# Tuning an antibody against an iron-only hydrogenase system regulator

The target was an iron-only hydrogenase system regulator from Thermotogae, possibly a single domain of it. The site was a mostly helical surface with an adjoining loop.

Target sequence: MENFYSINIVVGKRSESYDKVNEILHNFSKYIKLRVGYPIEEEDSAVIFILFKGNNDILGSFTGKLGQIKYVKVKSMLIKKEG

Starting antibody Fv: VH: EVQLQESGPSLVKPSQTLSLTCSVTGDSIEKYNSSWIRKFPGNKLEYMGYINYNGKIFYHPSLKSRISITRDTSKNQYYLQLNSVTTEDTATYYCASQGEEVWGAGTTVTVSS VL: DIVLTQSPATLSVTPGDSVSLSCRASQSVLKFLHWYQQKSHESPRLLIKYASKLMSGIPSRFSGSGSGTDFTLSINSVETEDFGMYFCQQSLTRHPTFGGGTKLEIK

Predicted structure:
């Protein structure tokens, strides 16, 4: 059963962590339906907004992998059930 | 450089609780998922479970009724507790971190009368 | 659970041979397939992440390929230090699973 989730990612120390974040996003691209990024260059940071479609297990895997990256914080919210 | 080391008993009697500690140096356990993996005689590996960077816990379904993974961030340690052990729980137990890029040396636990 | 089937179970070779080890998944794991080496009396060592990403410090004679359900670890010109167990692991789901392993041994 697949659902839609909104996912907010705060990337601190963007110069050090952004490549690892992009690697994870690339590997989960099948589940990412929308991606919008906004750099905050004066703070060496970024925010990323994602519309994610998947089951709860895949969501947990995605957010868990992102959260292992130094200076990265992730929050997700269920926004729509499919079915 | 992150280093992990397992500690605990090498022999546990059936029906008792197996308790292991993973001591971590070089970075905070709050930054990473912290996992337990075991290797049975015969070279089978089982991912037992992990505690997420934010404290959320995930267990292998077959162990869910008797496993507990906890952490103490002030000591930079995390723990495995496995209740009601049988001889089938005899294995080498590893702690691992950073997406299993870093492993402890492992500790062999024998469950025997 | 996603079952990973490794073949062959044992591979006997002479140093200098080139070999390929297979891992097949019961359903697609995309590129979330990782390869570990474990020598006697040592902990597992991550060789390759995401099917083909060679980890830092791992000799270039190791390579990985595949996606979906079929994956291969290749070792060009096996050295004596390479003998041991090789495991694949999937991490697509929150319940990662390992393959049964391939033993690489000296002929």
């Amino acid at each position: 059963m697949e659902n839609f989730y909104s996912i907010n990612i705060v990337v601190g120390k963007r110069s050090e962590s952004y490549d690892k974040v992009n690697e994870i996003l690339h590997n989960f691209s099948k589940y990412i339906k929308l991606r919008v990024g906004y750099p905050i260059e004066e703070e060496d940071s970024a925010v990323i907004f994602i519309l994610f479609k998947g089951n709860n297990d895949i969501l947990g895997s995605f957010t868990g992998k992102l959260g292992q990256i130094k200076y990265v914080k992730v929050k997700s919210m269920l926004i729509k059930k499919e079915g | 450089e992150v280093q992990l080391q397992e500690s605990g008993p090498s022999l546990v009697k059936p029906s008792q609780t197996l308790s292991l500690t993973c001591s971590v140096t070089g970075d905070s356990i709050e930054k990473y998922n912290s996992s337990w993996i075991r290797k049975f005689p015969g070279n089978k590996l089982e991912y037992m479970g992990y505690i997420n960077y934010n404290g959320k816990i995930f267990y292998h379904p077959s162990l869910k009724s008797r496993i507990s993974i906890t952490r103490d961030t002030s000591k930079n340690q995390y723990y495995l507790q496995l209740n009601s052990v049988t001889t089938e729980d005899t294995a080498t137990y590893y702690c691992a971190s950073q997406g299993e890029e870093v492993w402890g040396a492992g500790t062999t636990v024998t469950v025997s009368s | 659970d996603i079952v990973l089937t490794q073949s062959p179970a044992t591979l006997s070779v002479t140093p200098g041979d080139s070999v390929s080890l297979s891992c097949r998944a019961s359903q697609s794991v995309l590129k979330f397939l990782h390869w570990y080496q474990q020598k006697s009396h040592e902990s597992p060592r991550l060789l390759i992440k995401y099917a083909s990403k060679l980890m830092s410090g791992i000799p270039s004679r190791f390579s990985g390929s595949g996606s979906g359900t079929d994956f291969t670890l290749s070792i060009n010109s096996v050295e004596t230090e390479d003998f041991g167990m090789y495991f694949c692991q999937q991490s697509l789901t929150r319940h990662p699973t390992f393959g049964g392993g391939t033993k690489l041994e000296i002929k």

Numbering runs sequentially along each chain rather than following an antibody scheme. All structures and outcomes came from computer predictions, not assays.

Initially, the light chain covered target E23 to Y31 and D57 to K65, while the heavy chain sat by target G67, Q68 and K70. A script made each mutant from the template, meaning the best design so far.

## Heavy-chain Q98->G

Heavy-chain Q98, in CDR-H3, had no lasting contact with the target. The predicted verdict on Q98->G was detrimental. The mutant could not be placed reliably, so contacts offered no explanation, though glycine may have loosened the loop.

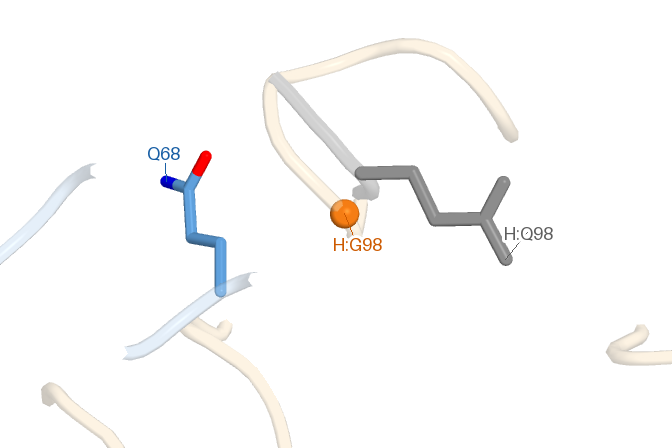
Heavy-chain Q98->G near target Q68, with the old side chain gray, the new one orange and target residues blue. Dashes in these pictures mark polar contacts in a single prediction; the discussion ignores those that don't recur across predictions.

## Light-chain L30->Y/S91->R

Light-chain L30 (CDR-L1) rested against target K30 and Y31, while the backbone of light-chain S91 (CDR-L3) hydrogen-bonded to target S61 and K65. The takeaway for this pair was that predicted binding deteriorated sharply. No trustworthy pose emerged. Either larger side chain might have crowded the interface.

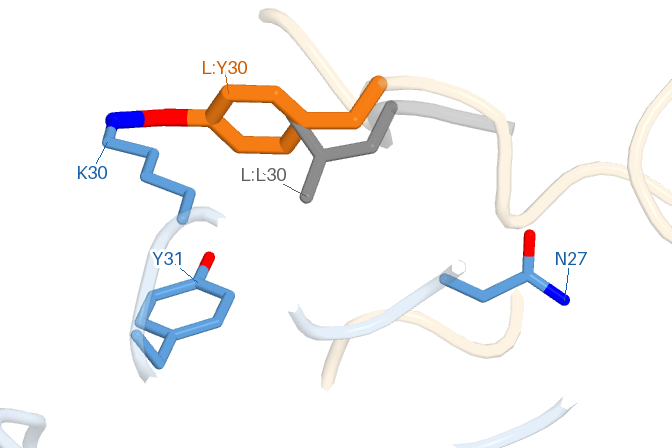
Light-chain L30->Y beside target N27, K30 and Y31.

## Light-chain F32->Y

Light-chain F32, in CDR-L1, lay against target N27, F28 and K65. Following F32->Y, the target was predicted to be bound less well than by the template. The pose was uncertain, but the added hydroxyl may have been hard to accommodate.

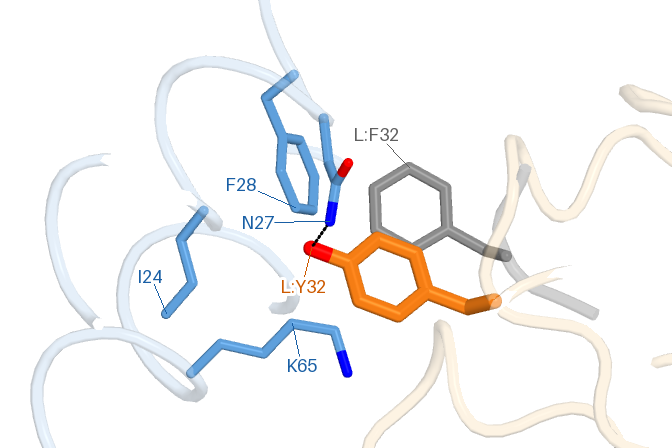
Light-chain F32->Y among target I24, N27, F28 and K65.

## Light-chain T93->S

Light-chain T93, in CDR-L3, touched target D57. Once T93->S was introduced, the modelled interaction weakened. With no dependable pose, lost packing from threonine's methyl group was only a possible cause.

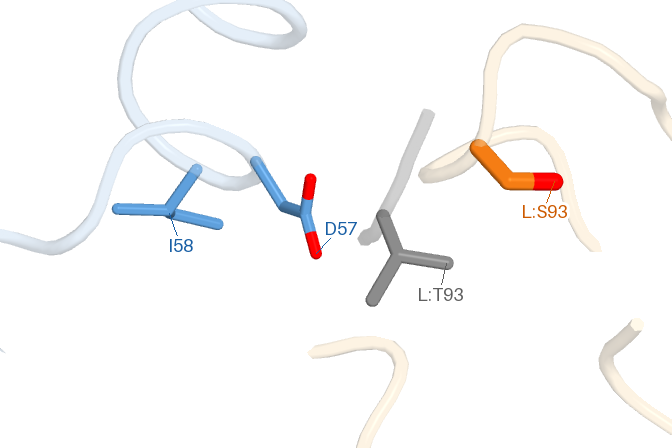
Light-chain T93->S beside target D57 and I58.

## Heavy-chain K31->Y

Heavy-chain K31, in CDR-H1, held its positive charge close to target K70. The prediction for K31->Y was greatly enhanced binding, and this mutant became the template.

The tyrosine packed against target K70, which also gained a salt bridge to heavy-chain D27. Heavy-chain N33 and Y53 gained hydrogen bonds to the target backbone at G64 and V74, respectively. Replacing a repelling charge with a ring that could lie along the lysine probably let the heavy chain settle in.

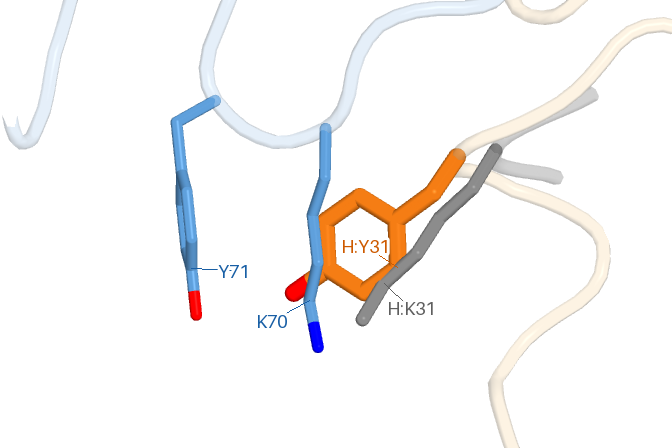
Heavy-chain K31->Y beside target K70 and Y71.

## Heavy-chain Y31->S/light-chain T93->I

Heavy-chain Y31 leaned on target K70, and light-chain T93 on target D57. The computed verdict on changing both was strongly detrimental.

Serine hydrogen-bonded to target K70, but isoleucine found no stable partner, and the recently gained salt bridge and bonds to the target backbone disappeared. Losing the ring plausibly mattered, although neither change was tested alone.

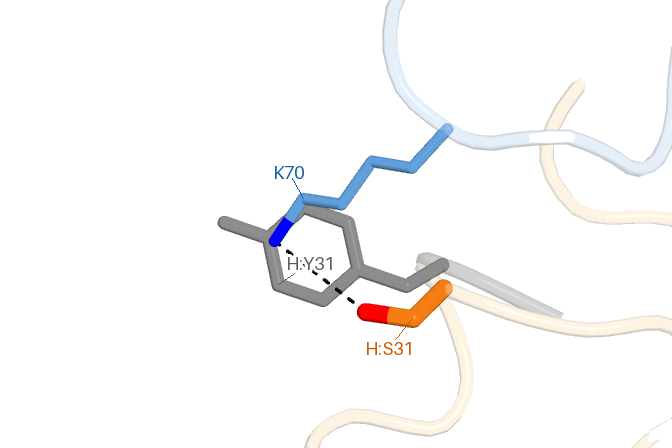
Heavy-chain Y31->S near target K70, with the old binder overlaid on the new pose.

## Heavy-chain Q98->G on the K31->Y template

In this template, heavy-chain Q98 grazed target Q68. The takeaway for Q98->G was that predicted binding deteriorated again. Glycine kept that marginal contact, suggesting that the glutamine mattered more for loop shape than for touching the target.

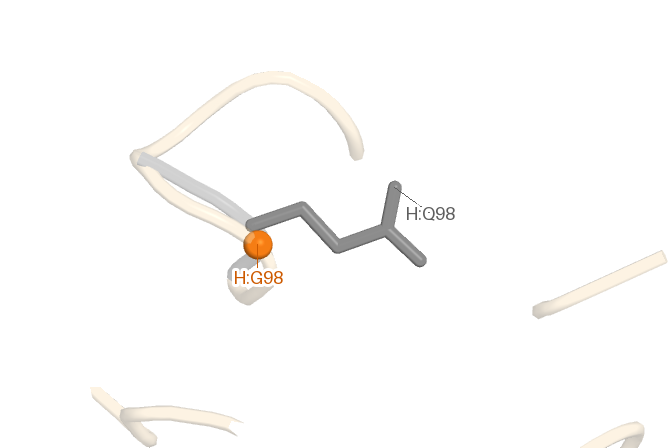
A close view of heavy-chain Q98->G.

## Heavy-chain Y53->S

Heavy-chain Y53, in CDR-H2, covered target G67 and hydrogen-bonded to the backbone of target V74. Following Y53->S, the target was expected to be bound better, and the change was carried forward.

Serine hydrogen-bonded to the target G67 backbone through both its side chain and its backbone, and its backbone also bonded to target K73. Heavy-chain N52 packed against target G67 and replaced heavy-chain N33 in bonding to target G64. The smaller residue probably let the two backbones approach.

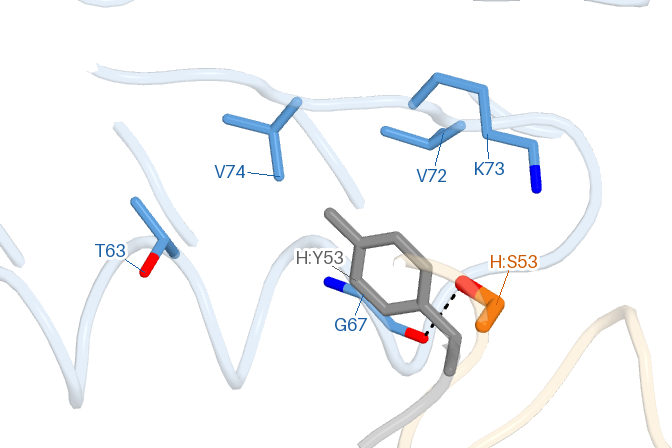
Heavy-chain Y53->S near target G67, K73 and V74.

## Heavy-chain Y32->D

Heavy-chain Y32, in CDR-H1, also rested on target K70. Once Y32->D was introduced, the predicted interaction weakened.

Aspartate still touched the lysine but formed no salt bridge. Heavy-chain Y31 shifted from target K70 toward K73, and heavy-chain N52 lost its bond to target G64. The original ring may have kept the loop in position.

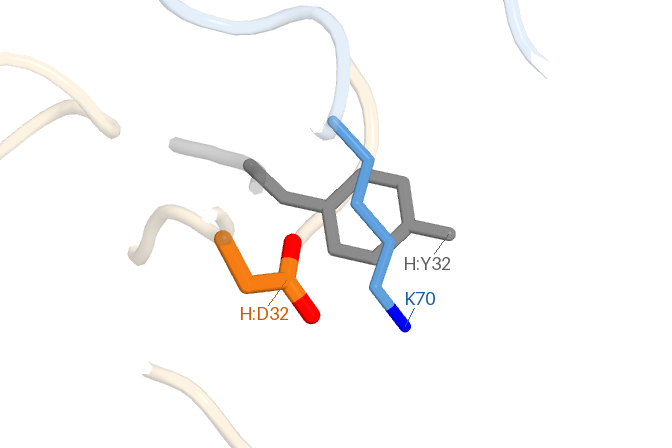
Heavy-chain Y32->D near target K70, with the old binder overlaid on the new pose.

## Heavy-chain N54->S

Heavy-chain N54, in CDR-H2, lightly brushed target T63, G67 and V72 to V74. The predicted call on N54->S was reduced binding.

Serine made no consistent contact. Heavy-chain N52 lost its hold on target G64 and G67, and heavy-chain S53 lost its backbone pairing with target G67. The asparagine may have supported its neighbours.

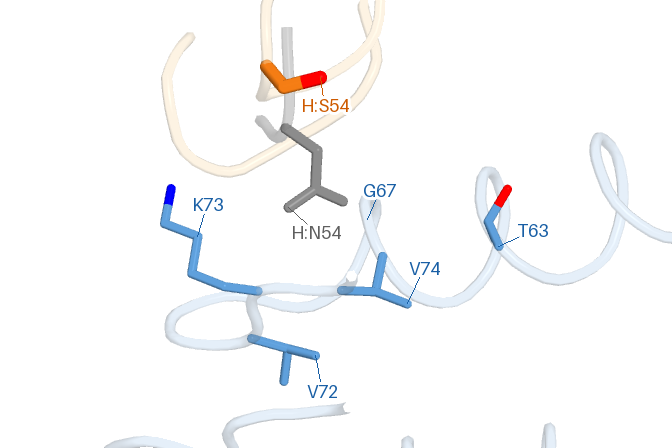
Heavy-chain N54->S near target T63, G67 and V72 to V74.

## Heavy-chain Y31->L/E100->Q

Heavy-chain Y31 lay against target K70 and Y71, while heavy-chain E100 (CDR-H3) skimmed target Q68. The modelled verdict on this pair was strongly detrimental.

Leucine kept both contacts, glutamine had no steady partner, and CDR-H2 lost contacts with target G64 and G67. The cause could have been the missing ring, the loss of negative charge near a lysine-rich surface, or both.

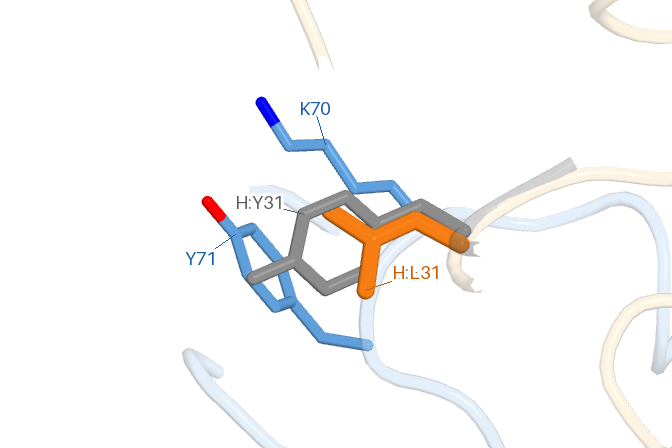
Heavy-chain Y31->L beside target K70 and Y71.

## Heavy-chain I57->T/light-chain F32->I

Heavy-chain I57, in CDR-H2, had no regular target contact, whereas light-chain F32 met target N27, F28 and K65. The takeaway was that predicted binding improved, and both changes entered the template.

Threonine stayed out of contact, and isoleucine touched only target N27 and F28. The light-chain S91 side chain now hydrogen-bonded to target K65, and the heavy-chain G99 backbone to target Q68, although CDR-H2 lost contacts with target G64 and G67. Removing the ring may have freed the lysine, but neither change could be credited alone.

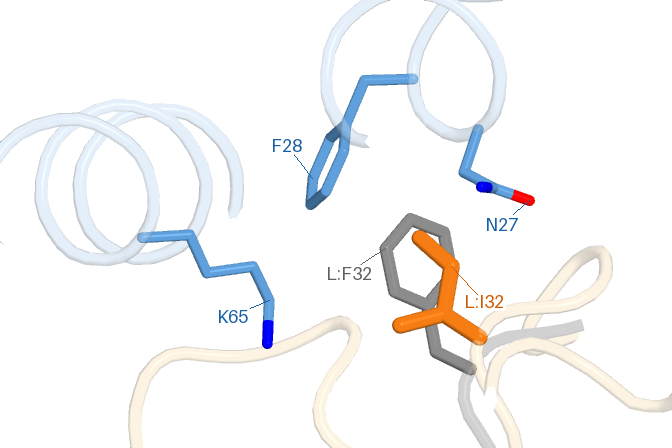
Light-chain F32->I beside target N27, F28 and K65.

## Light-chain Y50->R

Light-chain Y50, in CDR-L2, spanned target E23 and N27. Following Y50->R, the target was predicted to be bound far worse than by the template.

Arginine formed a salt bridge with target E23 but left target N27, and light-chain K49 lost its own bridge to that glutamate. With light-chain K49 and K53 already nearby, another positive charge probably competed with them while sacrificing the ring's packing.

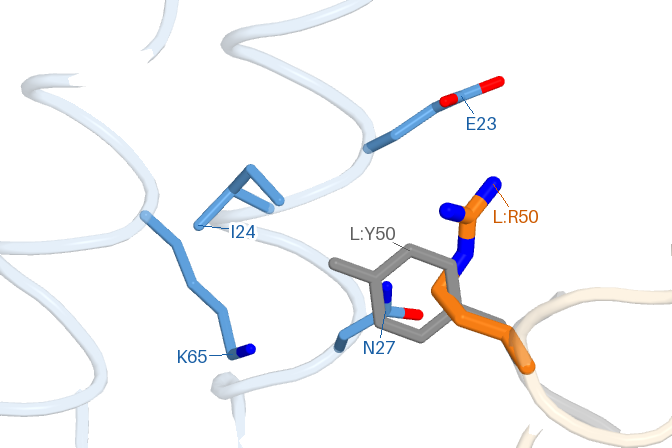
Light-chain Y50->R among target E23, I24, N27 and K65.

## Heavy-chain G99->D

Heavy-chain G99, in CDR-H3, bonded to target Q68 through its backbone. Once G99->D was introduced, the computed interaction was about as strong as before, so the template stayed.

Aspartate kept that bond, packed against target Q68 and formed a salt bridge with target K65. However, light-chain K49, S91 and R94 each lost a polar contact, perhaps cancelling the gain.

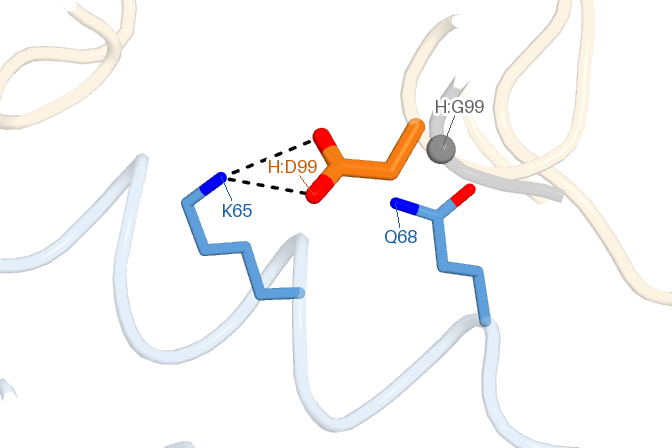
Heavy-chain G99->D beside target K65 and Q68.

## Heavy-chain N33->R/light-chain T93->R

Heavy-chain N33 (CDR-H1) touched target Q68, and light-chain T93 touched target D57. The predicted call was essentially no effect on binding, and neither change was kept.

The heavy-chain arginine added a hydrogen bond to target Q68, while the light-chain arginine met target D57 without a salt bridge. The cost of ordering long side chains may have offset any benefit.

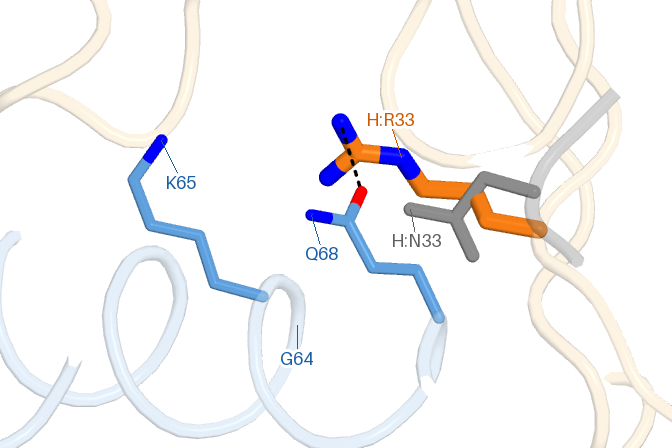
Heavy-chain N33->R near target G64, K65 and Q68.

## Heavy-chain D27->Y/light-chain S91->H

Heavy-chain D27 (CDR-H1) formed a salt bridge with target K70, and light-chain S91 bonded to target S61 and K65. The predicted verdict on replacing both was detrimental.

Tyrosine lost steady contact with the target. Histidine kept the backbone bonds but exchanged the side-chain hydrogen bond to target K65 for packing. Either lysine's loss of a polar partner could have been responsible.

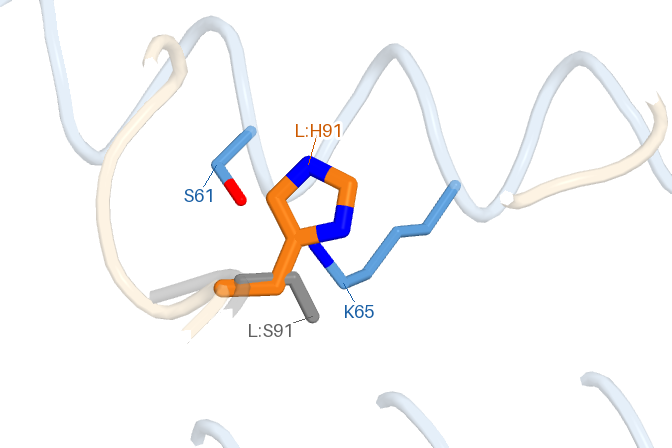
Light-chain S91->H beside target S61 and K65.

## What this target wants from a binder

The best design carried heavy-chain K31->Y/Y53->S/I57->T and light-chain F32->I. It was predicted to bind far better than the start, with a confidently modelled interface.

Final sequence: VH: EVQLQESGPSLVKPSQTLSLTCSVTGDSIEYYNSSWIRKFPGNKLEYMGYINSNGKTFYHPSLKSRISITRDTSKNQYYLQLNSVTTEDTATYYCASQGEEVWGAGTTVTVSS VL: DIVLTQSPATLSVTPGDSVSLSCRASQSVLKILHWYQQKSHESPRLLIKYASKLMSGIPSRFSGSGSGTDFTLSINSVETEDFGMYFCQQSLTRHPTFGGGTKLEIK

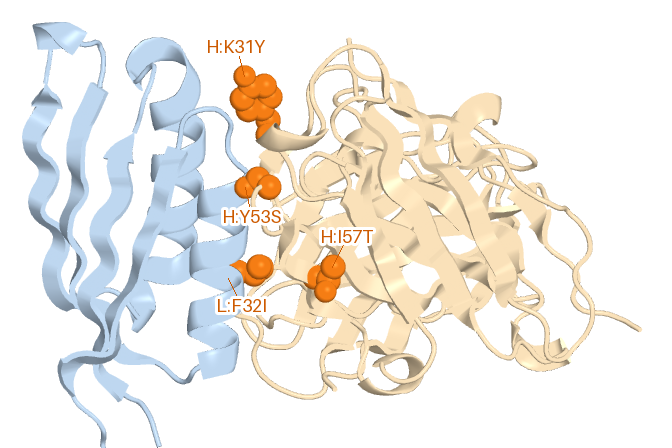
The final complex, with the target pale blue, the binder pale orange and side chains that differ from the start as orange spheres.

Around target K70, the predictions favored tyrosines at heavy-chain 31 and 32, with the acidic heavy-chain D27 alongside. Near target G67, they favored a small polar residue at heavy-chain 53 and asparagine at 54.

On the light chain, the favored design set hydrophobic residues at 30 and 32 against target N27 to Y31, and placed a tyrosine at 50 and lysines at 49 and 53 around target E23. Light-chain 91 to 94 held target D57, S61 and K65 largely through backbone hydrogen bonds, retaining serine and threonine at light-chain 91 and 93.

The predictions argued against lysine at heavy-chain 31, glycine at heavy-chain 98, tyrosine at light-chain 32, arginine at light-chain 50 and serine at light-chain 93. Bulky residues at light-chain 91 also looked risky, though they were only tried in pairs. New salt bridges brought no predicted gain when they displaced existing ones.